Nanobody substitutions against ribosomal protein eL18

The target was large ribosomal subunit protein eL18 from Protostomia, possibly a single domain of it.

Target sequence: MGKDISHRFDRKVRRRAPKSEDVYLRLLVKLYRFLARRTNSKFNKIIMKRLFMPRVHRPPIALSKVSELANKPTRAGKIITVVGTVTDDNRFYEVPKMTVCALRVTARARARIEKAGGEVITFDVLARRSPLGKNTVLIQGRRKAREAYKMFGRAPGLPGSHTKPLVRSKGRKFERARGRRSSCGYKK

Starting nanobody, numbered sequentially along the chain: QVQLQESGGGLVQAGGSLRLSCAASGNTSNIIIMGWYRQAPGKEREFVAGIFFLGVIFYADSVKGRFTISRDNAKNTVYLQMNSLKPEDTAVYYCAVDELYGDYPDDDFTYWGQGTQVTVSS

A model of the two together, with the target as the first chain:
């Protein structure tokens, strides 16, 4: 057993306010904080929390994934809600008619949604249409897909471990095979 | 700094109407939320109605359909039209506002007026 790990940064309390200075984001946070308090709705509480989240925890989601989730039979006619960015997917997917609420939608994705007869709305419009979150689906991009997550888990080098080593840089000096580093085997 | 001046309170019979006004003055350029709270004797202050940027409006369930909130942005004034008044609406009505760059307080509002009395007799 290694040394006990200190909890010296145990102030892991979730954010209570946005760190961003973006005016629009701050307005939405004030709106959804008020809404969550007044309606006591889990939907609104989750949106408020996601608005606080740093960008790495609000990854973009592809239009193909949004369309896939919108096509499920239990989700017909529901507003697809994303706290984050919806990006275009150049692959061949047909975009269904759907209403999408997002923080940002890329120009190409917006054009495809609108061409299919759907619409893109903002969170203030969502608050007016569905103050309790009825008739909505809240989705999120894959938070664990980023490179740093490959380094979490069982220490690299242990039997059965496939954890990626945490190296200082991606430069050619790092993760060298034997014979390409000064320490083991051939030193060529 | 924002100063709030309520007006329009008074005595009215049940079933009657009143219109409350609240004018904001001072450094008003960043006001994004305006609303009304009320406090009956011996009770805690409760939310009545609020109006947000882009015209998003919320009402307490007890006043839905009877009260209407509106805002005149040019005058930085919020109004509360109270119709079909009931004796249980008797309270001191407080105007409240919040601004874009303020802290996120325990209540949703940073600045408060001094209140105007509304009394509904049976």
């Amino acid at each position: 057993m290694g040394k006990d790990i200190s909890h010296r940064f145990d102030r892991k309390v979730r954010r209570r306010a946005p760190k961003s200075e973006d005016v629009y984001l701050r307005l939405l946070v004030k709106l959804y904080r008020f809404l969550a308090r007044r309606t006591n709705s889990k939907f609104n509480k989750i949106i408020m929390k996601r608005l606080f989240m740093p960008r790495v925890h609000r990854p973009p989601i592809a239009l193909s994934k949004v369309s896939e989730l919108a096509n499920k039979p239990t989700r017909a006619g529901k507003i697809i809600t994303v706290v984050g960015t919806v990006t275009d997917d150049n692959r061949f997917y047909e975009v269904p008619k759907m209403t999408v609420c997002a923080l940002r939608v890329t120009a190409r994705a917006r054009a495809r949604i609108e061409k299919a007869g759907g619409e893109v709305i903002t969170f203030d419009v969502l608050a007016r249409r569905s103050p309790l979150g009825k008739n909505t689906v809240l989705i999120q991009g894959r938070r664990k897909a980023r490179e740093a997550y490959k380094m979490f888990g069982r220490a690299p080098g242990l039997p059965g471990s496939h954890t990626k080593p945490l190296v200082r840089s991606k430069g050619r000096k790092f993760e060298r095979a034997r014979g390409r580093r000064s320490s083991c085997g051939y030193k060529k | 700094q924002v100063q709030l001046q309520e007006s329009g309170g008074g005595l009215v019979q049940a079933g009657g109407s009143l219109r409350l006004s609240c004018a904001a003055s001072g450094n008003t350029s960043n006001i994004i939320i305006m609303g009304w709270y009320r406090q009956a004797p011996g009770k805690e202050r409760e939310f009545v109605a609020g109006i947000f940027f882009l015209g998003v409006i919320f009402y307490a369930d007890s006043v839905k359909g009877r009260f209407t909130i509106s805002r005149d942005n040019a005058k930085n004034t919020v109004y509360l039209q109270m119709n079909s008044l009931k004796p249980e609406d008797t309270a001191v009505y407080y105007c409240a506002v919040d601004e874009l760059y303020g802290d996120y307080p325990d209540d949703d509002f940073t600045y408060w007026g001094q209140g105007t009395q509304v009394t509904v007799s049976s």

All structures and changes in binding described here were predicted by computation, not measured.

The first mutant, Phe109 to Tyr in the binder's CDR3, was predicted to weaken binding relative to the starting design, which remained the reference. Phe109 had rested against target Phe34, and the mutant could not be placed reliably. The added hydroxyl may have suited this nonpolar contact poorly.

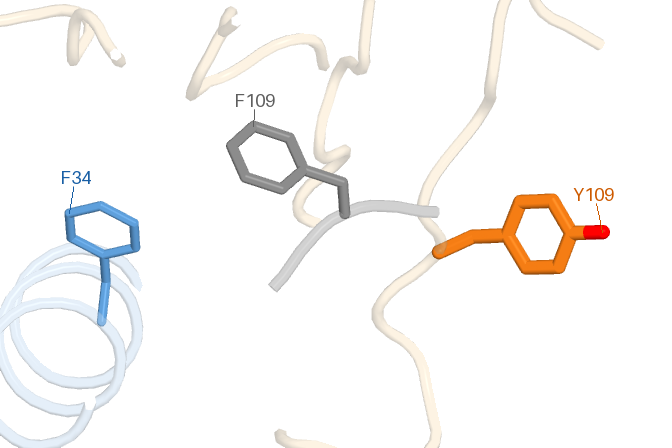
Phe109 to Tyr overlaid on the earlier pose near target Phe34, with the old side chain gray, the new one orange and target residues blue. Dashes in these pictures mark polar contacts in a single prediction; the text goes by what most predictions agree on, which may be fewer bonds.

Pro105 to Val, also in CDR3, was predicted to be harmless. The proline's backbone hydrogen bond to target Arg33 gave way to a glancing contact with Arg16. Binder Asp106 lost its backbone bond to target Arg37, and binder Asp108 left Phe34, which suggests these contacts were dispensable. The reference was kept.

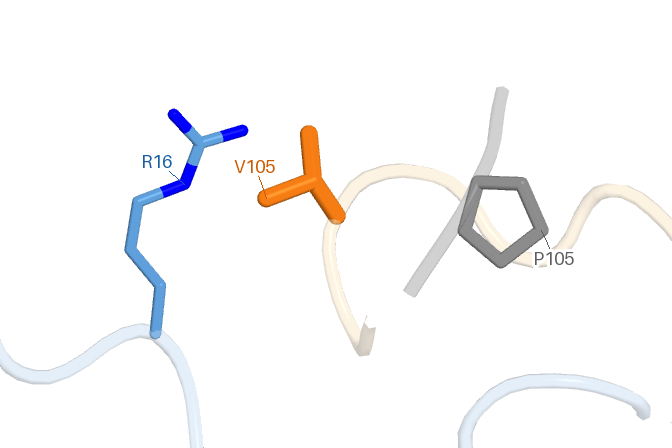
Pro105 to Val near target Arg16, with the old binder overlaid on the new pose.

Lengthening Asp108 to Glu in CDR3 made no clear difference in silico and was not adopted. The aspartate had touched target Phe34 and formed a salt bridge with Arg37. Glutamate lay against both and paired with Arg38 instead, apparently trading one charge partner for an equivalent one.

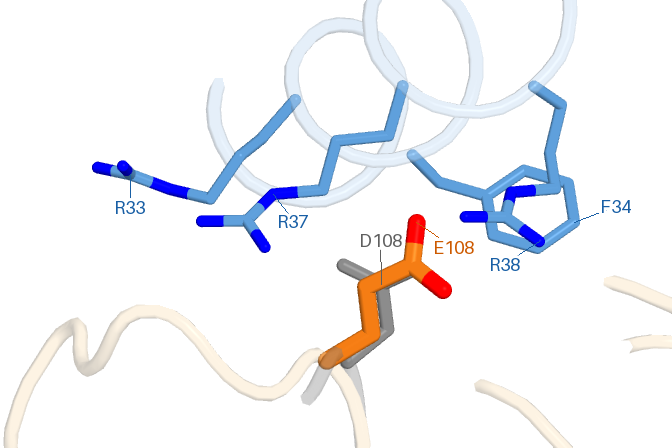
Asp108 to Glu with target Arg33, Phe34, Arg37 and Arg38.

Phe52 to Leu and Phe58 to Trp in CDR2, together with Asp108 to Ser, were computed to be neutral and were left behind. Leucine preserved the contacts with target Leu31 and Phe34. Tryptophan kept Phe34 but exchanged Leu31 and Leu35 for Arg38, Thr39 and Pro131. Serine gave up the salt bridge to target Arg37, but binder Asp107 formed one, perhaps in compensation.

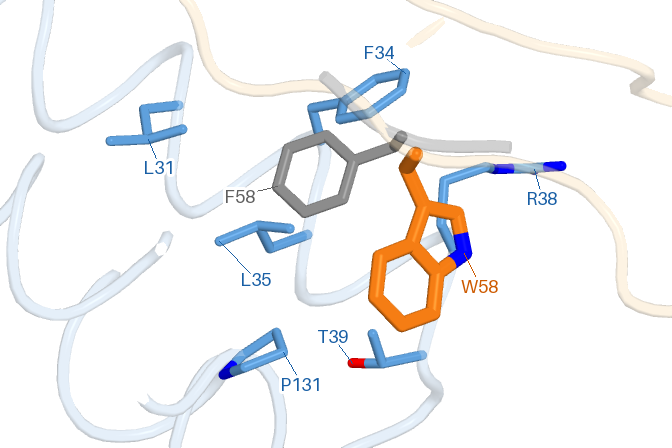
Phe58 to Trp with target Leu31, Phe34, Leu35, Arg38, Thr39 and Pro131.

A mutant combining Phe52 to Met, Phe53 to Trp and Asp108 to Val underperformed the reference in silico. Methionine still met target Leu31 and Phe34, but the tryptophan in CDR2 retained only Leu27, losing Leu31. Valine made no lasting contact, and this time no replacement salt bridge to target Arg37 appeared. Either loss could have contributed.

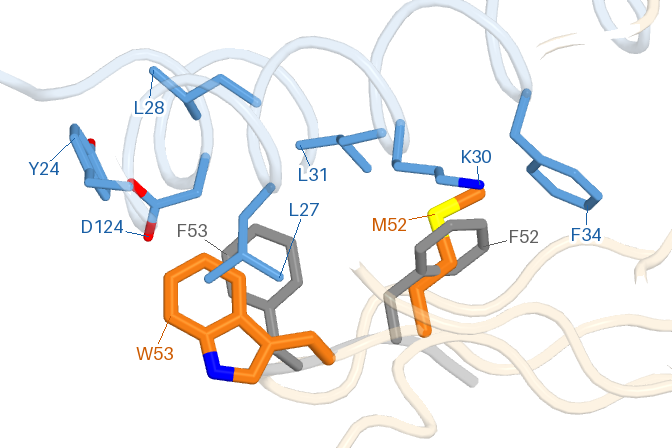
Phe52 to Met and Phe53 to Trp near target Leu27, Leu31 and Phe34.

Val56 to Arg in CDR2 was computed to be strongly unfavorable, and no dependable binding arrangement emerged. Valine had nestled against target Leu31 and Arg128. A long, positive side chain probably crowded the leucine and was repelled by the target's arginine.

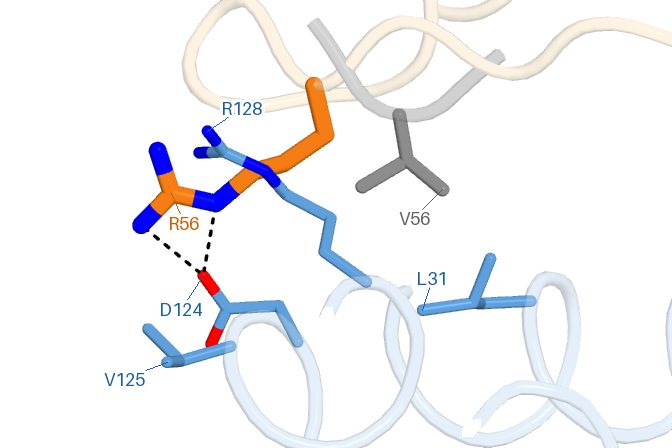
Val56 to Arg with target Leu31, Asp124, Val125 and Arg128.

Trimming Leu54 to Ala in CDR2 left predicted binding about the same. Alanine still touched target Asp124, although the backbone hydrogen bond to Arg128 disappeared, and binder Phe52 gained contact with target Lys30. Leucine's bulk seemed unnecessary here, but the reference stood.

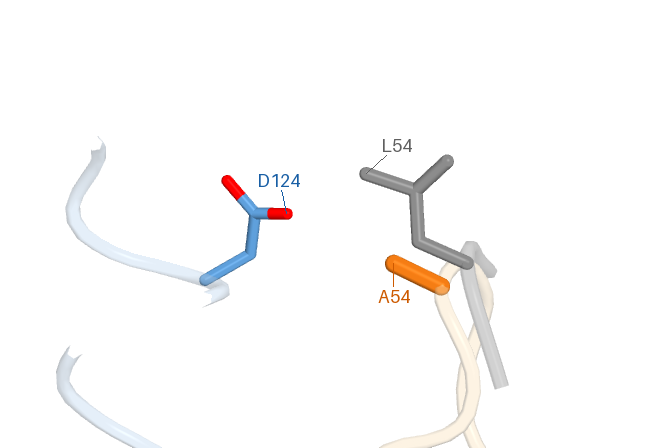
Leu54 to Ala beside target Asp124.

Phe58 to Asp, Asp98 to Glu and Tyr104 to Asp were together predicted to be very harmful, leaving no credible pose. Phe58 had covered target Leu31, Phe34 and Leu35. In CDR3, Asp98 had paired with target Lys30, while Tyr104 had contacted Ala17, Pro18, Val29, Lys30 and Arg33. Although the target is rich in positive charge, small acids were probably poor replacements for these rings. The individual effects could not be separated.

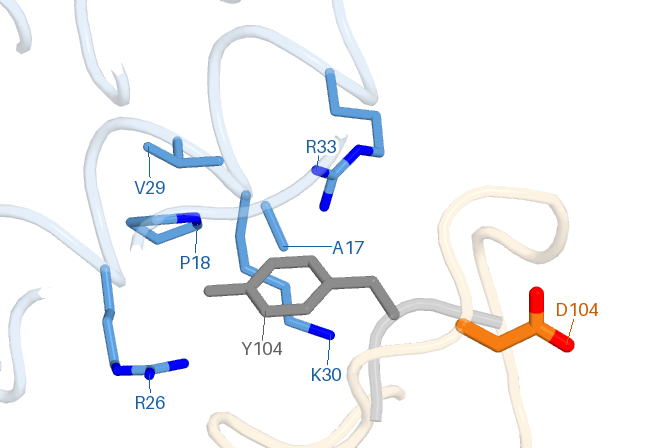
Tyr104 to Asp with target Ala17, Pro18, Arg26, Val29, Lys30 and Arg33.

The combination of Ile32 to Val in CDR1, Phe52 to Thr and Asp98 to Met was predicted to weaken binding. Valine kept target Leu27 but lost Lys30, and threonine left Phe34 and only grazed Leu31. Methionine lay against target Lys30 but could not replace the salt bridge. New interactions elsewhere, including a hydrogen bond from binder Tyr37 to target Arg38, apparently did not cover the losses.

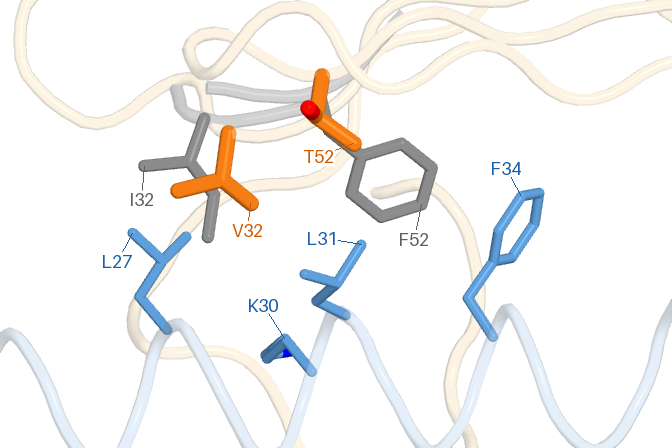
Phe52 to Thr and Ile32 to Val with target Leu27, Lys30, Leu31 and Phe34.

Gly55 to Pro in CDR2, with Tyr101 to Ile and Asp107 to Glu in CDR3, performed like the reference in silico and was not retained. The original residues had only brushed target Arg128, Val23 and Arg37, respectively, so little was presumably at stake. Proline stayed marginal and isoleucine made no lasting contact. Glu107 gained a backbone hydrogen bond to target Arg37, while binder Leu54 lost its bond to Arg128.

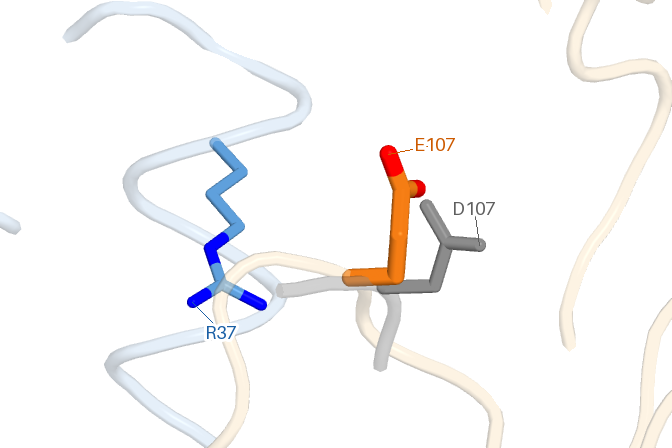
Asp107 to Glu beside target Arg37.

Phe109 to Lys was predicted to weaken binding sharply, and the complex could not be modelled with confidence. The substitution removed a ring from target Phe34 and introduced positive charge near an arginine-rich helix. As with tyrosine, a more polar residue seemed ill suited to this contact.

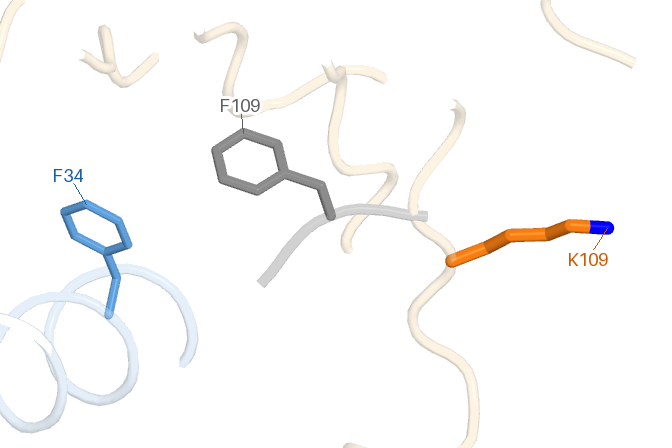
Phe109 to Lys overlaid on the earlier pose near target Phe34.

Phe58 to Tyr was computed to be favorable and became the reference. The ring stayed on target Phe34, exchanged Leu31 and Leu35 for Arg38 and Thr39, and hydrogen bonded to the backbone of Arg38. Binder Phe52 also gained target Lys30. The earlier tryptophan had shifted similarly without that bond, in a mutant with no predicted gain, so tyrosine's hydroxyl is a plausible explanation.

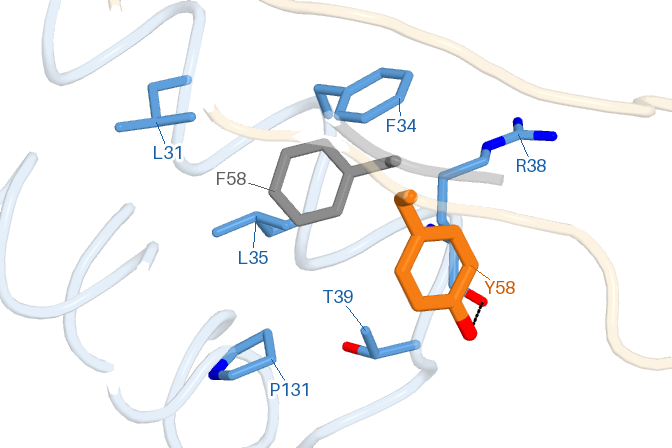
Phe58 to Tyr with target Leu31, Phe34, Leu35, Arg38, Thr39 and Pro131.

Ile33 to Leu in CDR1, Phe53 to Tyr and Leu54 to Asn jointly outperformed the Tyr58 reference in silico, and all were carried forward. Position 33 stayed on target Phe34. Phe53 had lacked a stable contact in that reference, whereas tyrosine reached target Leu27. Asn54 kept the backbone bond to target Arg128 and replaced leucine's packing on Asp124 with a hydrogen bond to that residue's backbone. Better anchoring of CDR2 may explain the gain, though no substitution was isolated.

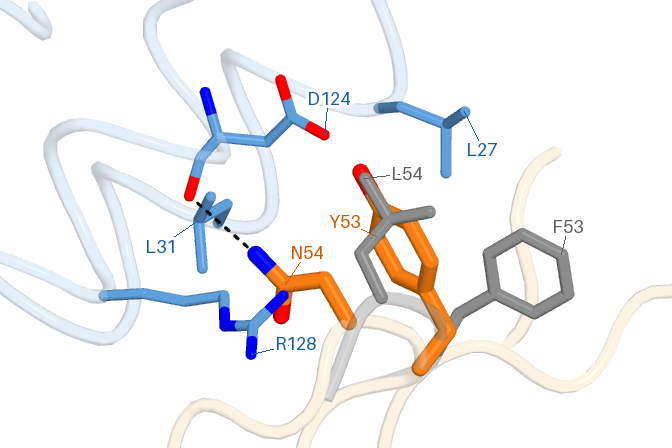
Leu54 to Asn and Phe53 to Tyr with target Leu27, Leu31, Asp124 and Arg128.

Ile32 to Val and Phe52 to Thr, now joined by Gly102 to Asn in CDR3, were predicted to strengthen binding, and this mutant became the reference. Valine added target Leu27 to its Lys30 contact, while threonine held Leu31 and Phe34 but released Lys30. The backbone bond at position 102 moved from target Arg26 to Lys30. Binder Tyr53 and Asn54 both reached target Leu31, and Tyr53 hydrogen bonded to Asp124, perhaps because the smaller threonine let CDR2 settle closer. The same valine and threonine had fared poorly alongside Met98, but the background also differed, so the reversal had no single demonstrable cause.

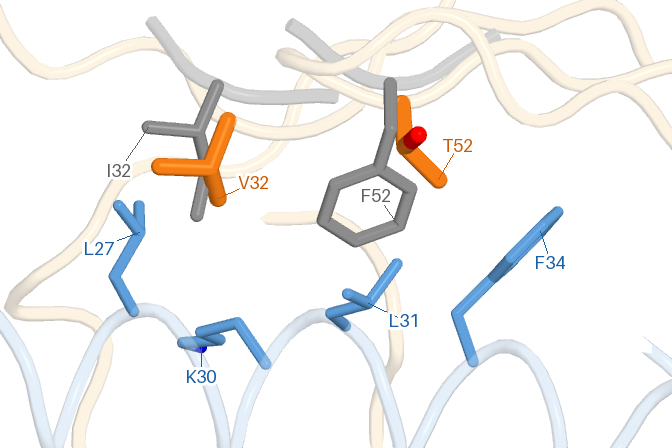
Phe52 to Thr and Ile32 to Val with target Leu27, Lys30, Leu31 and Phe34.

Gly50 to Arg in CDR2 underperformed badly in silico, with no trustworthy pose. Glycine had made only faint contact with target Phe34. There was probably too little room for a large side chain, particularly a positive one near target Arg38.

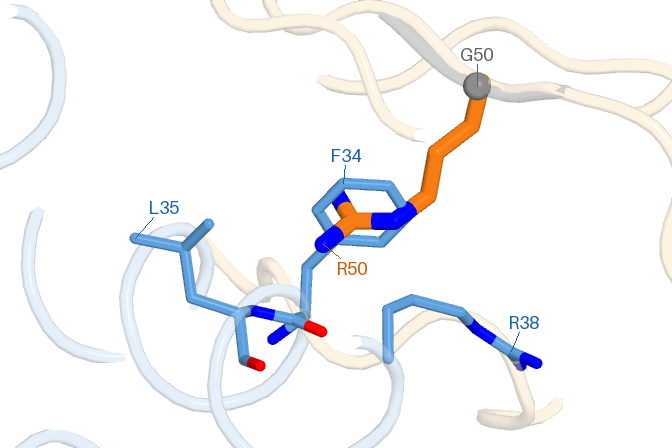
Gly50 to Arg overlaid on the earlier pose near target Phe34, Leu35 and Arg38.

The CDR3 substitutions Glu99 to Asp, Tyr104 to Asn and Phe109 to Tyr were together predicted to be harmless, and the reference was unchanged. Asp99 turned a slight contact with target Lys30 into a backbone hydrogen bond. Neither Tyr104 nor Phe109 still held the target steadily in this reference; Asn104 also stayed clear, and Tyr109 merely skimmed Phe34. That disengagement may explain why Tyr109 was tolerated here but not in the starting design.

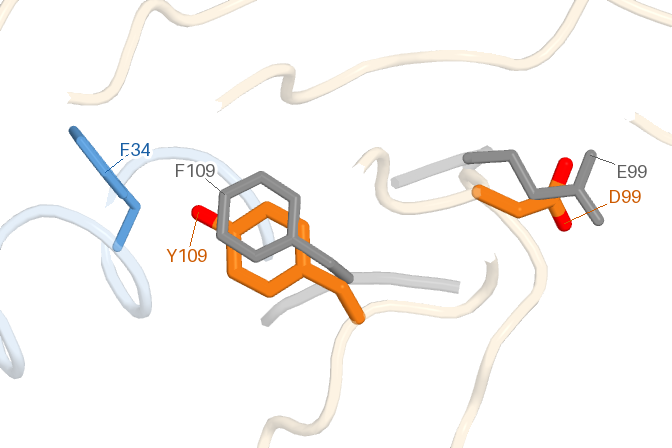
Glu99 to Asp and Phe109 to Tyr with target Phe34.

Asn54 to Arg, Asp98 to Asn and Tyr101 to Asp were computed to be highly unfavorable in combination, and no reliable complex was obtained. Asn54 had touched target Leu31 and bonded to Asp124 and Arg128, Asp98 had paired with Lys30, and Tyr101 had leaned on Arg26. Repulsion from target Arg128 and loss of the salt bridge are both plausible causes.

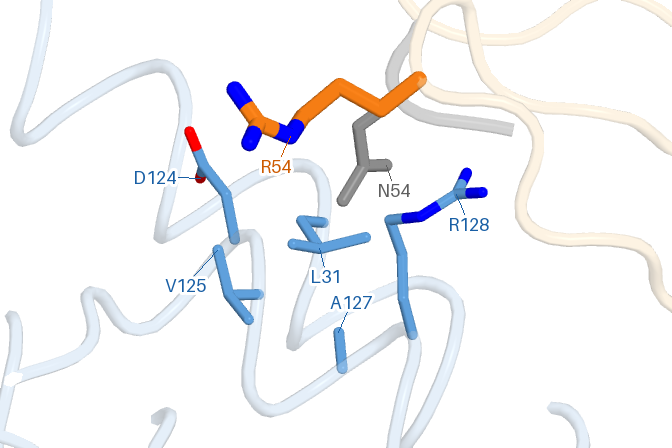
Asn54 to Arg overlaid on the earlier pose near target Leu31, Asp124 and Arg128.

The best design therefore carried Val32, Leu33, Thr52, Tyr53, Asn54, Tyr58 and Asn102. It far outperformed the starting nanobody in silico, although its predicted interface was only moderately certain.

Final sequence: QVQLQESGGGLVQAGGSLRLSCAASGNTSNIVLMGWYRQAPGKEREFVAGITYNGVIYYADSVKGRFTISRDNAKNTVYLQMNSLKPEDTAVYYCAVDELYNDYPDDDFTYWGQGTQVTVSS

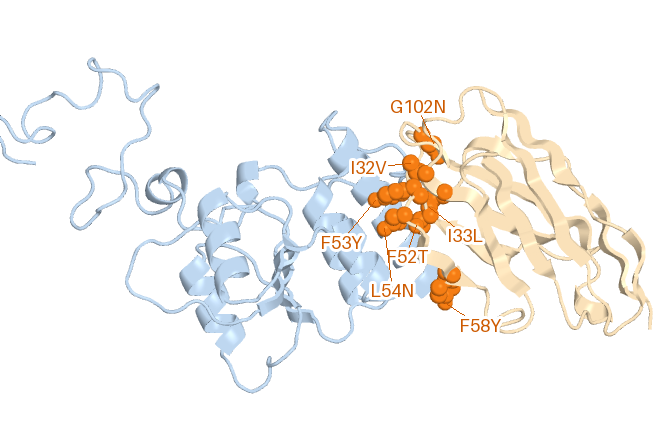
The final complex, with the target pale blue, the binder pale orange and side chains that differ from the start as orange spheres.

For this target, the predictions favor covering the helical face formed by Leu27, Leu31 and Phe34 with uncharged side chains. Binder Val32, Leu33, Thr52 and Val56 supplied compact packing there, supported by framework Phe47. At the edges, the predictions favor residues that both pack and hydrogen bond: binder Tyr58 at target Arg38, and binder Tyr53 and Asn54 at target Asp124. Only Tyr58 showed its computed benefit as a single substitution.

The models also favor CDR3 acids facing the target's basic residues, with binder Asp98 on Lys30, Asp103 on Arg26 and Asp108 on Arg37 and Arg38. Position 108 tolerated some variation. Every mutant that altered Asp98 underperformed in silico, though each carried other substitutions too.

The predictions argue most clearly against added positive charge, as in binder Arg50, Arg56 and Lys109, and more tentatively against Arg54 or replacing engaged aromatic rings with acids. They favor keeping position 50 small and judging CDR3 substitutions against the current pose, because that loop's contacts shifted as the design changed.